The starting design is a 117-residue nanobody set against an acyl-CoA thioesterase from Actinomycetes. All three of its binding loops (CDR1, CDR2 and CDR3) and part of its framework meet the target. The structures and outcomes here all come from computation, so they are plausible but have not been measured.

Target sequence: MNNAVALEYLEAGRWDWMGRQGIVHGDRVVAVVASIQLDYLAEIPRGEVEVRTRLESPTEAEIADDDLTFRARFRQRLHLPQVPGPAVDALVTVAFLDTELRCLVSMQDFLAAAAPADGAAYYRVECR

Starting nanobody: QVQLQESGGGLVQPGGSLRLSCAASGSIDRISIMGWYRQAPGKQREPVAISKSGGSTKYAEPVKGRFTISRDNAQNKVYLQMNSLKPEDTAVYYCWLLDFRLQEFSWGQGTQVTVSS

The predicted pose of the binder on its target:
Amino acid sequence: MNNAVALEYLEAGRWDWMGRQGIVHGDRVVAVVASIQLDYLAEIPRGEVEVRTRLESPTEAEIADDDLTFRARFRQRLHLPQVPGPAVDALVTVAFLDTELRCLVSMQDFLAAAAPADGAAYYRVECR
Amino acid sequence: QVQLQESGGGLVQPGGSLRLSCAASGSIDRISIMGWYRQAPGKQREPVAISKSGGSTKYAEPVKGRFTISRDNAQNKVYLQMNSLKPEDTAVYYCWLLDFRLQEFSWGQGTQVTVSS
């Protein structure tokens, strides 16, 4: 499996996670990948892979200063059937951009406003 | 899986006050994000207040200065104190919670608030 295919699986996993929360794709606030740290731990042959996705909790520094949560960190792992451990381990950092106001939306404001299905009014962003 | 149940809604005259309560079925994690939405008949649901992971709060502009969100993690409850109520505040109010351990939002069943003379 090449890097482009792995990244596509990871992206699908993040949207699956958001969909389970009731978050839908919108044109106004977009999720943008800011960075990816990716470790290949085993070869991935052609076939089925399982993507496991978790949103990481805010760090203690972010909790102490509620204004620092402009990025979401997703821990994502690709698993093969009948193989213990992940074949890929990734930390994907996502930012949320209000394309009309041209500024960042905090992770907590995005999550609070986006679920379920009527996030536009809450996307009133204090730009930073 | 956390289940949420709101209470404290009712009929009140303009200028009055109500305190909404939201009981969680399980332990509320210290860093959970919590909040309130409301939905008036024929209108879209709108945010009211949020309590962030570090305890800071944020309010929608129409309620700023009149409403106060608070949380009691020891009793697994979230509150919304509503003062100086206006007819425009008439809506069903829903609490919600995101628990990072469970990776899911929980939503309440709603409680009706009616502000009318």
């Amino acid at each position: 499996m090449n890097n482009a295919v792995a990244l596509e699986y990871l992206e699908a996993g993040r949207w699956d996670w958001m969909g389970r929360q009731g978050i839908v794709h919108g044109d106004r606030v977009v999720a943008v990948v800011a960075s990816i740290q990716l470790d290949y731990l085993a070869e991935i042959p052609r076939g089925e892979v399982e993507v496991r996705t978790r949103l990481e909790s805010p760090t203690e520094a972010e909790i102490a200063d509620d204004d620092l949560t402009f990025r979401a960190r997703f821990r994502q792992r690709l698993h093969l059937p009948q193989v213990p451990g992940p074949a890929v381990d990734a930390l994907v950092t996502v930012a949320f951009l209000d394309t009309e106001l041209r500024c960042l939306v905090s992770m907590q404001d995005f999550l609070a406003a986006a679920a379920p299905a009527d996030g536009a009014a809450y996307y009133r962003v204090e730009c930073r | 899986q956390v289940q949420l149940q709101e209470s404290g809604g009712g009929l009140v005259q303009p200028g009055g006050s109500l305190r909404l309560s939201c009981a969680a079925s399980g332990s509320i994690d210290r860093i959970s994000i919590m909040g309130w939405y409301r939905q008036a008949p024929g209108k879209q649901r709108e945010p009211v207040a949020i309590s962030k992971s570090g305890g800071s709060t944020k309010y929608a502009e129409p309620v700023k200065g009149r409403f106060t969100i608070s949380r009691d993690n020891a009793q697994n409850k979230v509150y919304l104190q509503m003062n100086s109520l206006k007819p425009e505040d008439t809506a069903v109010y829903y609490c919600w919670l995101l628990d990072f351990r469970l990776q899911e939002f929980s939503w309440g069943q709603g409680t009706q608030v009616t502000v009318s003379s």

Numbering runs sequentially along each chain. In CDR3, binder Q103 hydrogen-bonds to target W17, Q21 and L55, flanked by the rings of binder F100 and F105. CDR2 faces the acidic target residues D66 and D109, while binder I31 in CDR1 rests on target I63. Each mutant is made from, and compared with, the parent sequence, meaning the best design so far.

## Mutant 1

Q: What comes of swapping K to H at position 52, in CDR2?

A: Predicted affinity is about level, and the parent sequence stays. The lysine lies against target D66 and Q108, whereas the shorter histidine only grazes target L68 and T69. The binder shifts, and its I50 and W96 pick up target Q108, which may offset the loss.

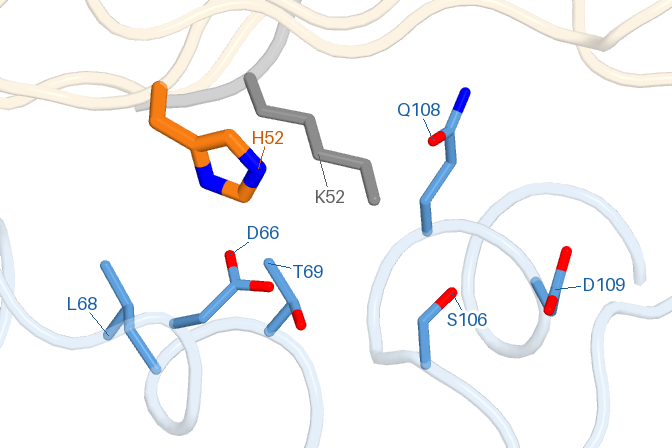
K (gray) to H (orange) at position 52, with target residues in blue, including D66, L68, T69 and Q108. Here and below, any dashes link polar atoms that lie close in one sampled model; the text follows the consensus of the predictions, so the two can differ.

## Mutant 2

Q: How do G to T at position 54 (CDR2) and L to K at position 98 (CDR3) fare together?

A: The calculation strongly disfavors them. In the parent sequence, binder G54 makes a backbone hydrogen bond to target D66, and binder L98 brushes target L111. The mutant cannot be placed reliably. Threonine may strain the loop, or lysine may bring charge into a greasy spot.

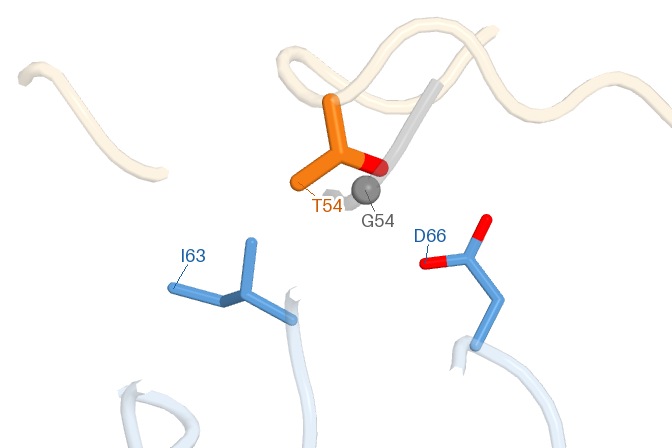
G to T at position 54, overlaid on the parent's pose near target I63 and D66.

## Mutant 3

Q: What about S to L at position 53, in CDR2?

A: Predicted affinity falls. Leucine keeps serine's backbone hydrogen bond to target Q108 and adds packing against target P58 and Q108. Elsewhere some contacts form and others vanish, including that of binder I31 with target I63, so the contacts give no clear reason.

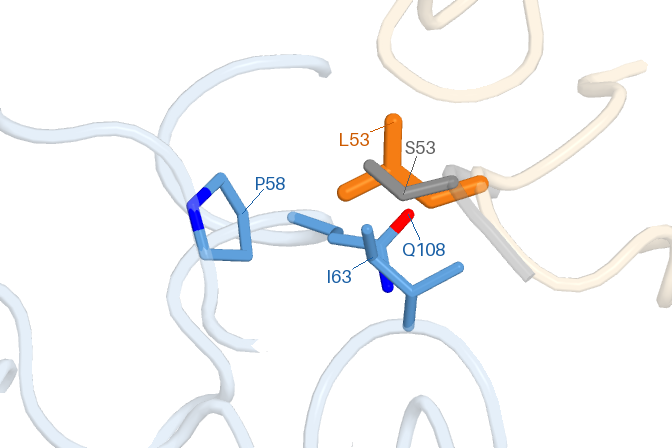
S to L at position 53, beside target P58, I63 and Q108.

## Mutant 4

Q: What follows from I to F at position 33 (CDR1) with R to K at position 101 (CDR3)?

A: Predicted binding is essentially unchanged, and neither swap is kept. The binder shifts, and its position 33 trades target Q108 for P58 and L68. Arginine's backbone hydrogen bond to target R54 gives way to a faint touch from lysine. Gains and losses may cancel.

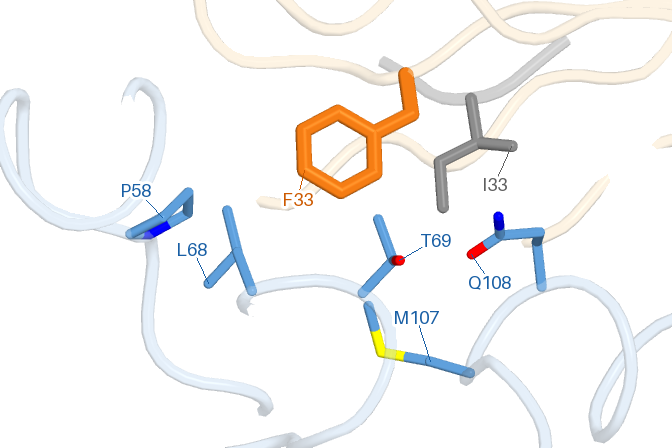
I to F at position 33, among target P58, L68, T69, M107 and Q108.

## Mutant 5

Q: What is the effect of K to Y at position 58 (CDR2) plus W to V at position 96 (CDR3)?

A: This mutant is a far poorer predicted binder, with no dependable placement. Tyrosine cannot reproduce the lysine's salt bridge to target D109, and valine offers much less surface than the tryptophan lying on target A112. Either swap could be responsible.

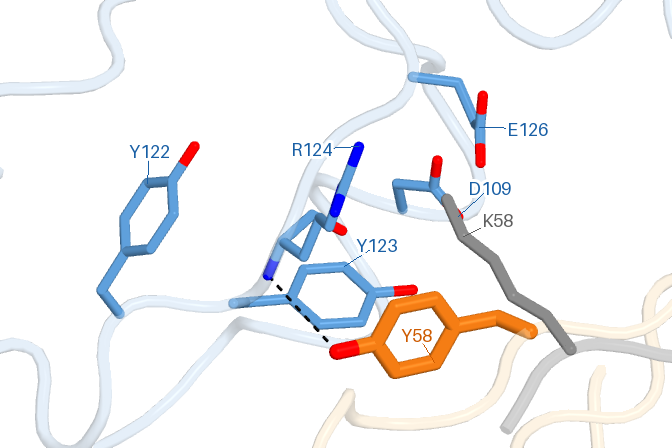
K to Y at position 58, with target D109, Y122, Y123, R124 and E126.

## Mutant 6

Q: And S to R at position 56 (CDR2) with R to W at position 101?

A: The pair is predicted to impair binding severely, and the binder's position becomes uncertain. Binder S56 hydrogen-bonds to target D66 through both side chain and backbone, and the backbone of binder R101 bonds to target R54. Arginine complements aspartate in charge, but may be too long to stand in for a snug serine.

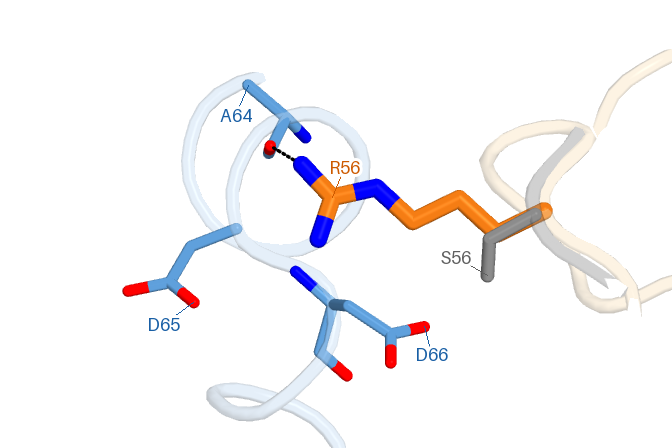
S to R at position 56, near target A64, D65 and D66.

## Mutant 7

Q: What does I to P at position 31, in CDR1, do?

A: It is disfavored by the calculation. Isoleucine leans on target I63, while the proline mutant finds no convincing fit. Proline restricts the backbone and removes its hydrogen-bond donor, so it may distort the loop.

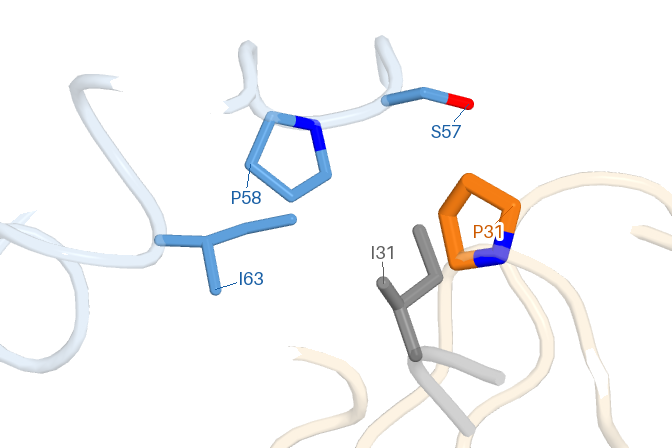
I to P at position 31, with target S57, P58 and I63.

## Mutant 8

Q: How does K to L at position 58 combine with L to I at position 98?

A: Predicted affinity drops, and no trustworthy pose emerges. Leucine lacks the charge that pairs binder K58 with target D109. Isoleucine branches closer to the backbone than binder L98, which skims target L111. The two effects cannot be separated.

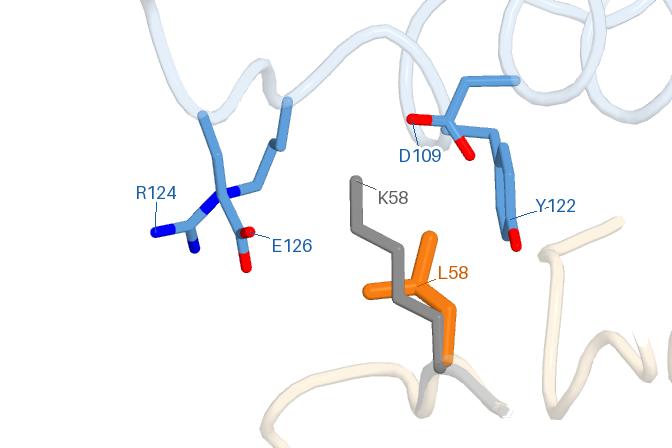
K to L at position 58, overlaid on the parent's pose near target D109, Y122, R124 and E126.

## Mutant 9

Q: What happens with R to L at position 30 (CDR1) and Q to K at position 103 (CDR3)?

A: They are heavily disfavored by the calculation, which cannot settle on a pose. Binder R30 only brushes target E60 and I63, but binder Q103 bonds to target W17, Q21 and L55. Glutamine's amide both donates and accepts hydrogen bonds, whereas lysine's amine only donates, making that swap the likelier cause.

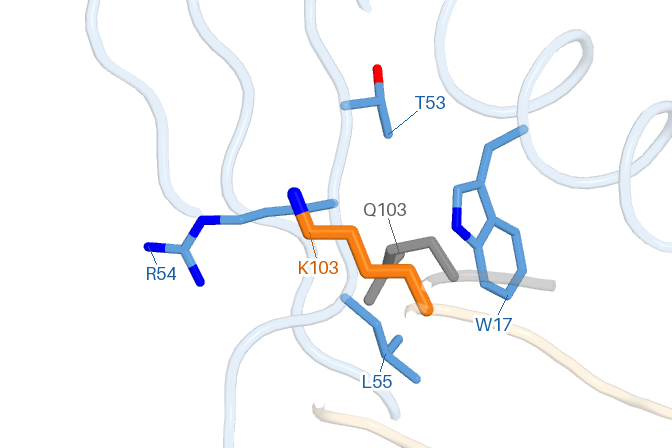
Q to K at position 103, with target W17, T53, R54 and L55.

## Mutant 10

Q: What about I to Y at position 31 with K to R at position 52?

A: Predicted affinity rises, and this mutant becomes the parent sequence. Tyrosine keeps isoleucine's contact with target I63, adds target S57 and hydrogen-bonds to target E60. Arginine gives up lysine's packing on target D66 and Q108, and binder G54 and S56 lose their backbone bonds to that aspartate. A ring with a polar tip plausibly suits the mixed patch facing CDR1, though neither swap is tested alone.

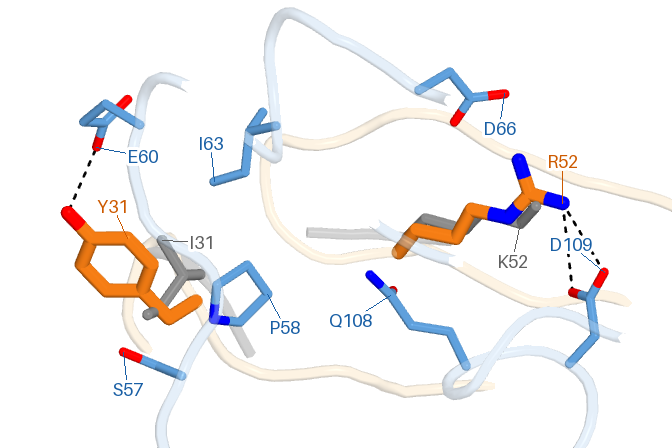
I to Y at position 31 and K to R at position 52, with target residues including S57, E60, I63, D66 and Q108.

## Mutant 11

Q: How does K to R at position 58 fare?

A: It gives a poorer predicted binder and is dropped. The lysine by now hardly reaches target E126, while arginine forms a salt bridge to it and hydrogen-bonds to the backbone of target V125. These gains do not explain the result, although binder F100 does lose a backbone hydrogen bond to target R54.

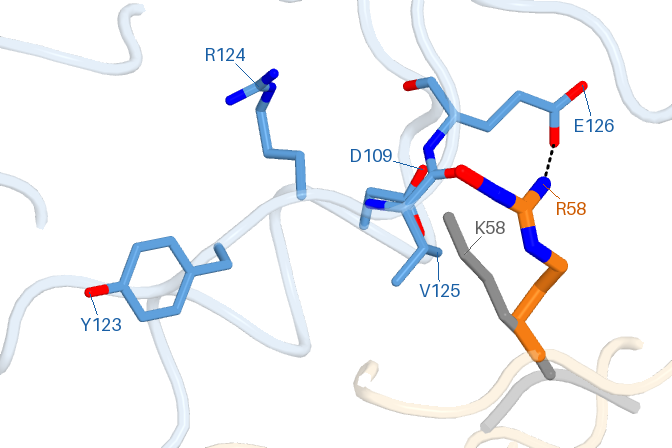
K to R at position 58, with target D109, Y123, R124, V125 and E126.

## Mutant 12

Q: What comes of R to P at position 52 alongside S to K at position 53?

A: Predicted affinity falls sharply. Proline meets target L68 in place of arginine's light touch on target D66. Lysine loses serine's contact with target I63 and finds no stable partner. Binder F100 again loses its bond to target R54, suggesting that a disturbance in CDR2 can reach CDR3.

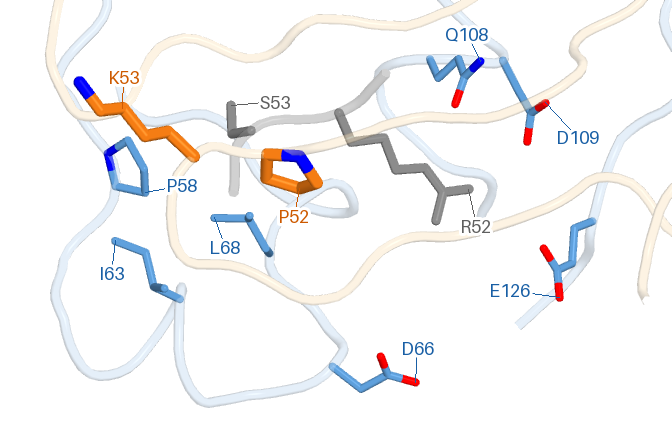
R to P at position 52 and S to K at position 53, with target residues including I63, D66, L68 and Q108.

## Mutant 13

Q: What is the effect of K to N at position 58 with L to F at position 98?

A: The pair is predicted to improve binding, and both swaps join the parent sequence. Asparagine, like the lysine, makes only glancing contact. Leucine lies against target L55 and L111, while phenylalanine keeps the latter and reaches target W17, a natural partner for an aromatic ring. Credit is uncertain, since the binder also shifts: its S53 gains a hydrogen bond to target Q108, and its Y31 lets go of target E60 and I63.

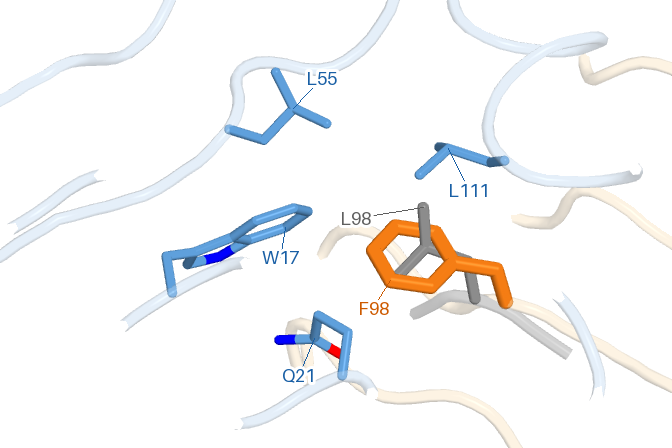
L to F at position 98, among target W17, Q21, L55 and L111.

## Mutant 14

Q: What does Q to F at position 103 do?

A: The result is a much poorer predicted binder that cannot be placed with confidence. Phenylalanine is bulkier and cannot make glutamine's side-chain hydrogen bonds to target W17 and the backbone of target L55. This lone swap suggests that the site needs the amide, in keeping with mutant 9.

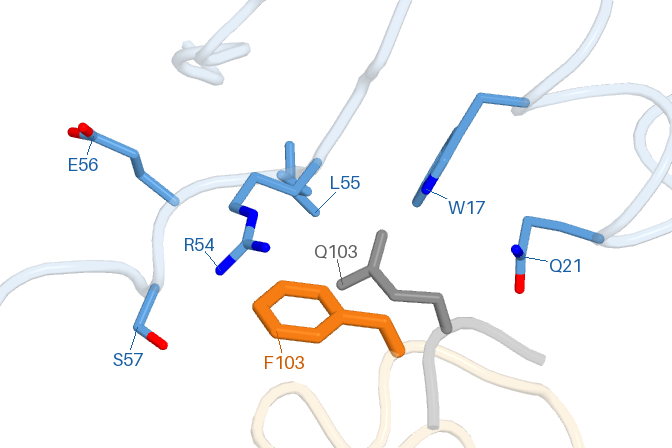
Q to F at position 103, with target residues including W17, Q21, R54 and L55.

## Mutant 15

Q: And L to R at position 102, in CDR3?

A: It is favored by the calculation and carried forward. Neither residue holds a lasting contact with the target, so any effect is probably indirect. Binder Y31 regains its hydrogen bond to target E60 and settles against target P58, while binder S53 loses its bonds to target Q108.

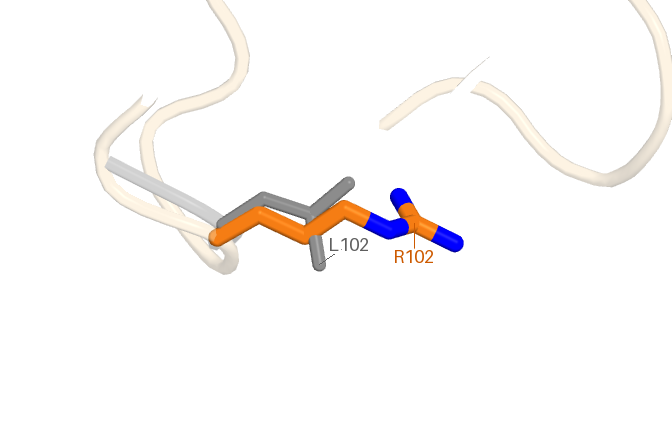
L to R at position 102, with no target residue close enough to draw.

## The resulting design

Mutant 15 is the best overall and a far better predicted binder than the start, with a confidently modelled interface. It carries I to Y at position 31, K to R at position 52, K to N at position 58, L to F at position 98 and L to R at position 102.

Final nanobody: QVQLQESGGGLVQPGGSLRLSCAASGSIDRYSIMGWYRQAPGKQREPVAISRSGGSTNYAEPVKGRFTISRDNAQNKVYLQMNSLKPEDTAVYYCWLFDFRRQEFSWGQGTQVTVSS

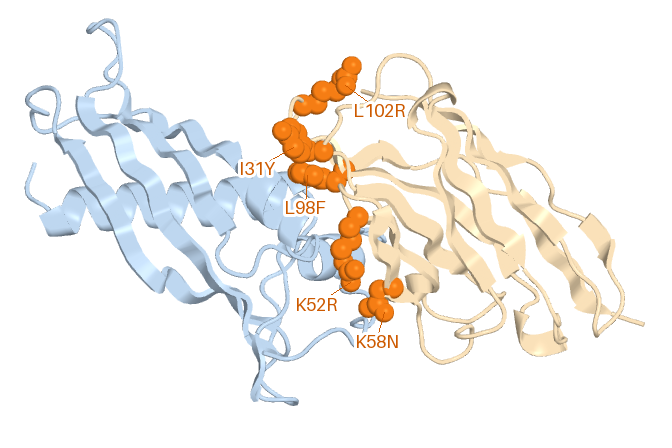
The final complex, with the target pale blue, the binder pale orange and the changed side chains as orange spheres.

The predictions favor a CDR3 with glutamine at position 103, bonded to target W17, Q21 and L55 and surrounded by aromatic rings. Binder F98 meets target W17 and L111, binder F100 covers target L55 to P58, and binder W96, F105 and W107 line the target helix around A115.

In CDR1 they favor tyrosine at position 31, which joins binder R30 in engaging target E60. In CDR2, the small binder residues G54, G55 and S56 hydrogen-bond to target D67, and binder R52 pairs with target D109. Binder position 58 can do without a positive charge, and arginine is preferred to leucine at position 102.

The calculation argues against proline at binder position 31, leucine at 53, arginine at 58 and phenylalanine at 103. Paired swaps cast less certain doubt on proline at 52, larger residues at 53, 54 and 56, a smaller one at 96, and lysine at 98 or 103.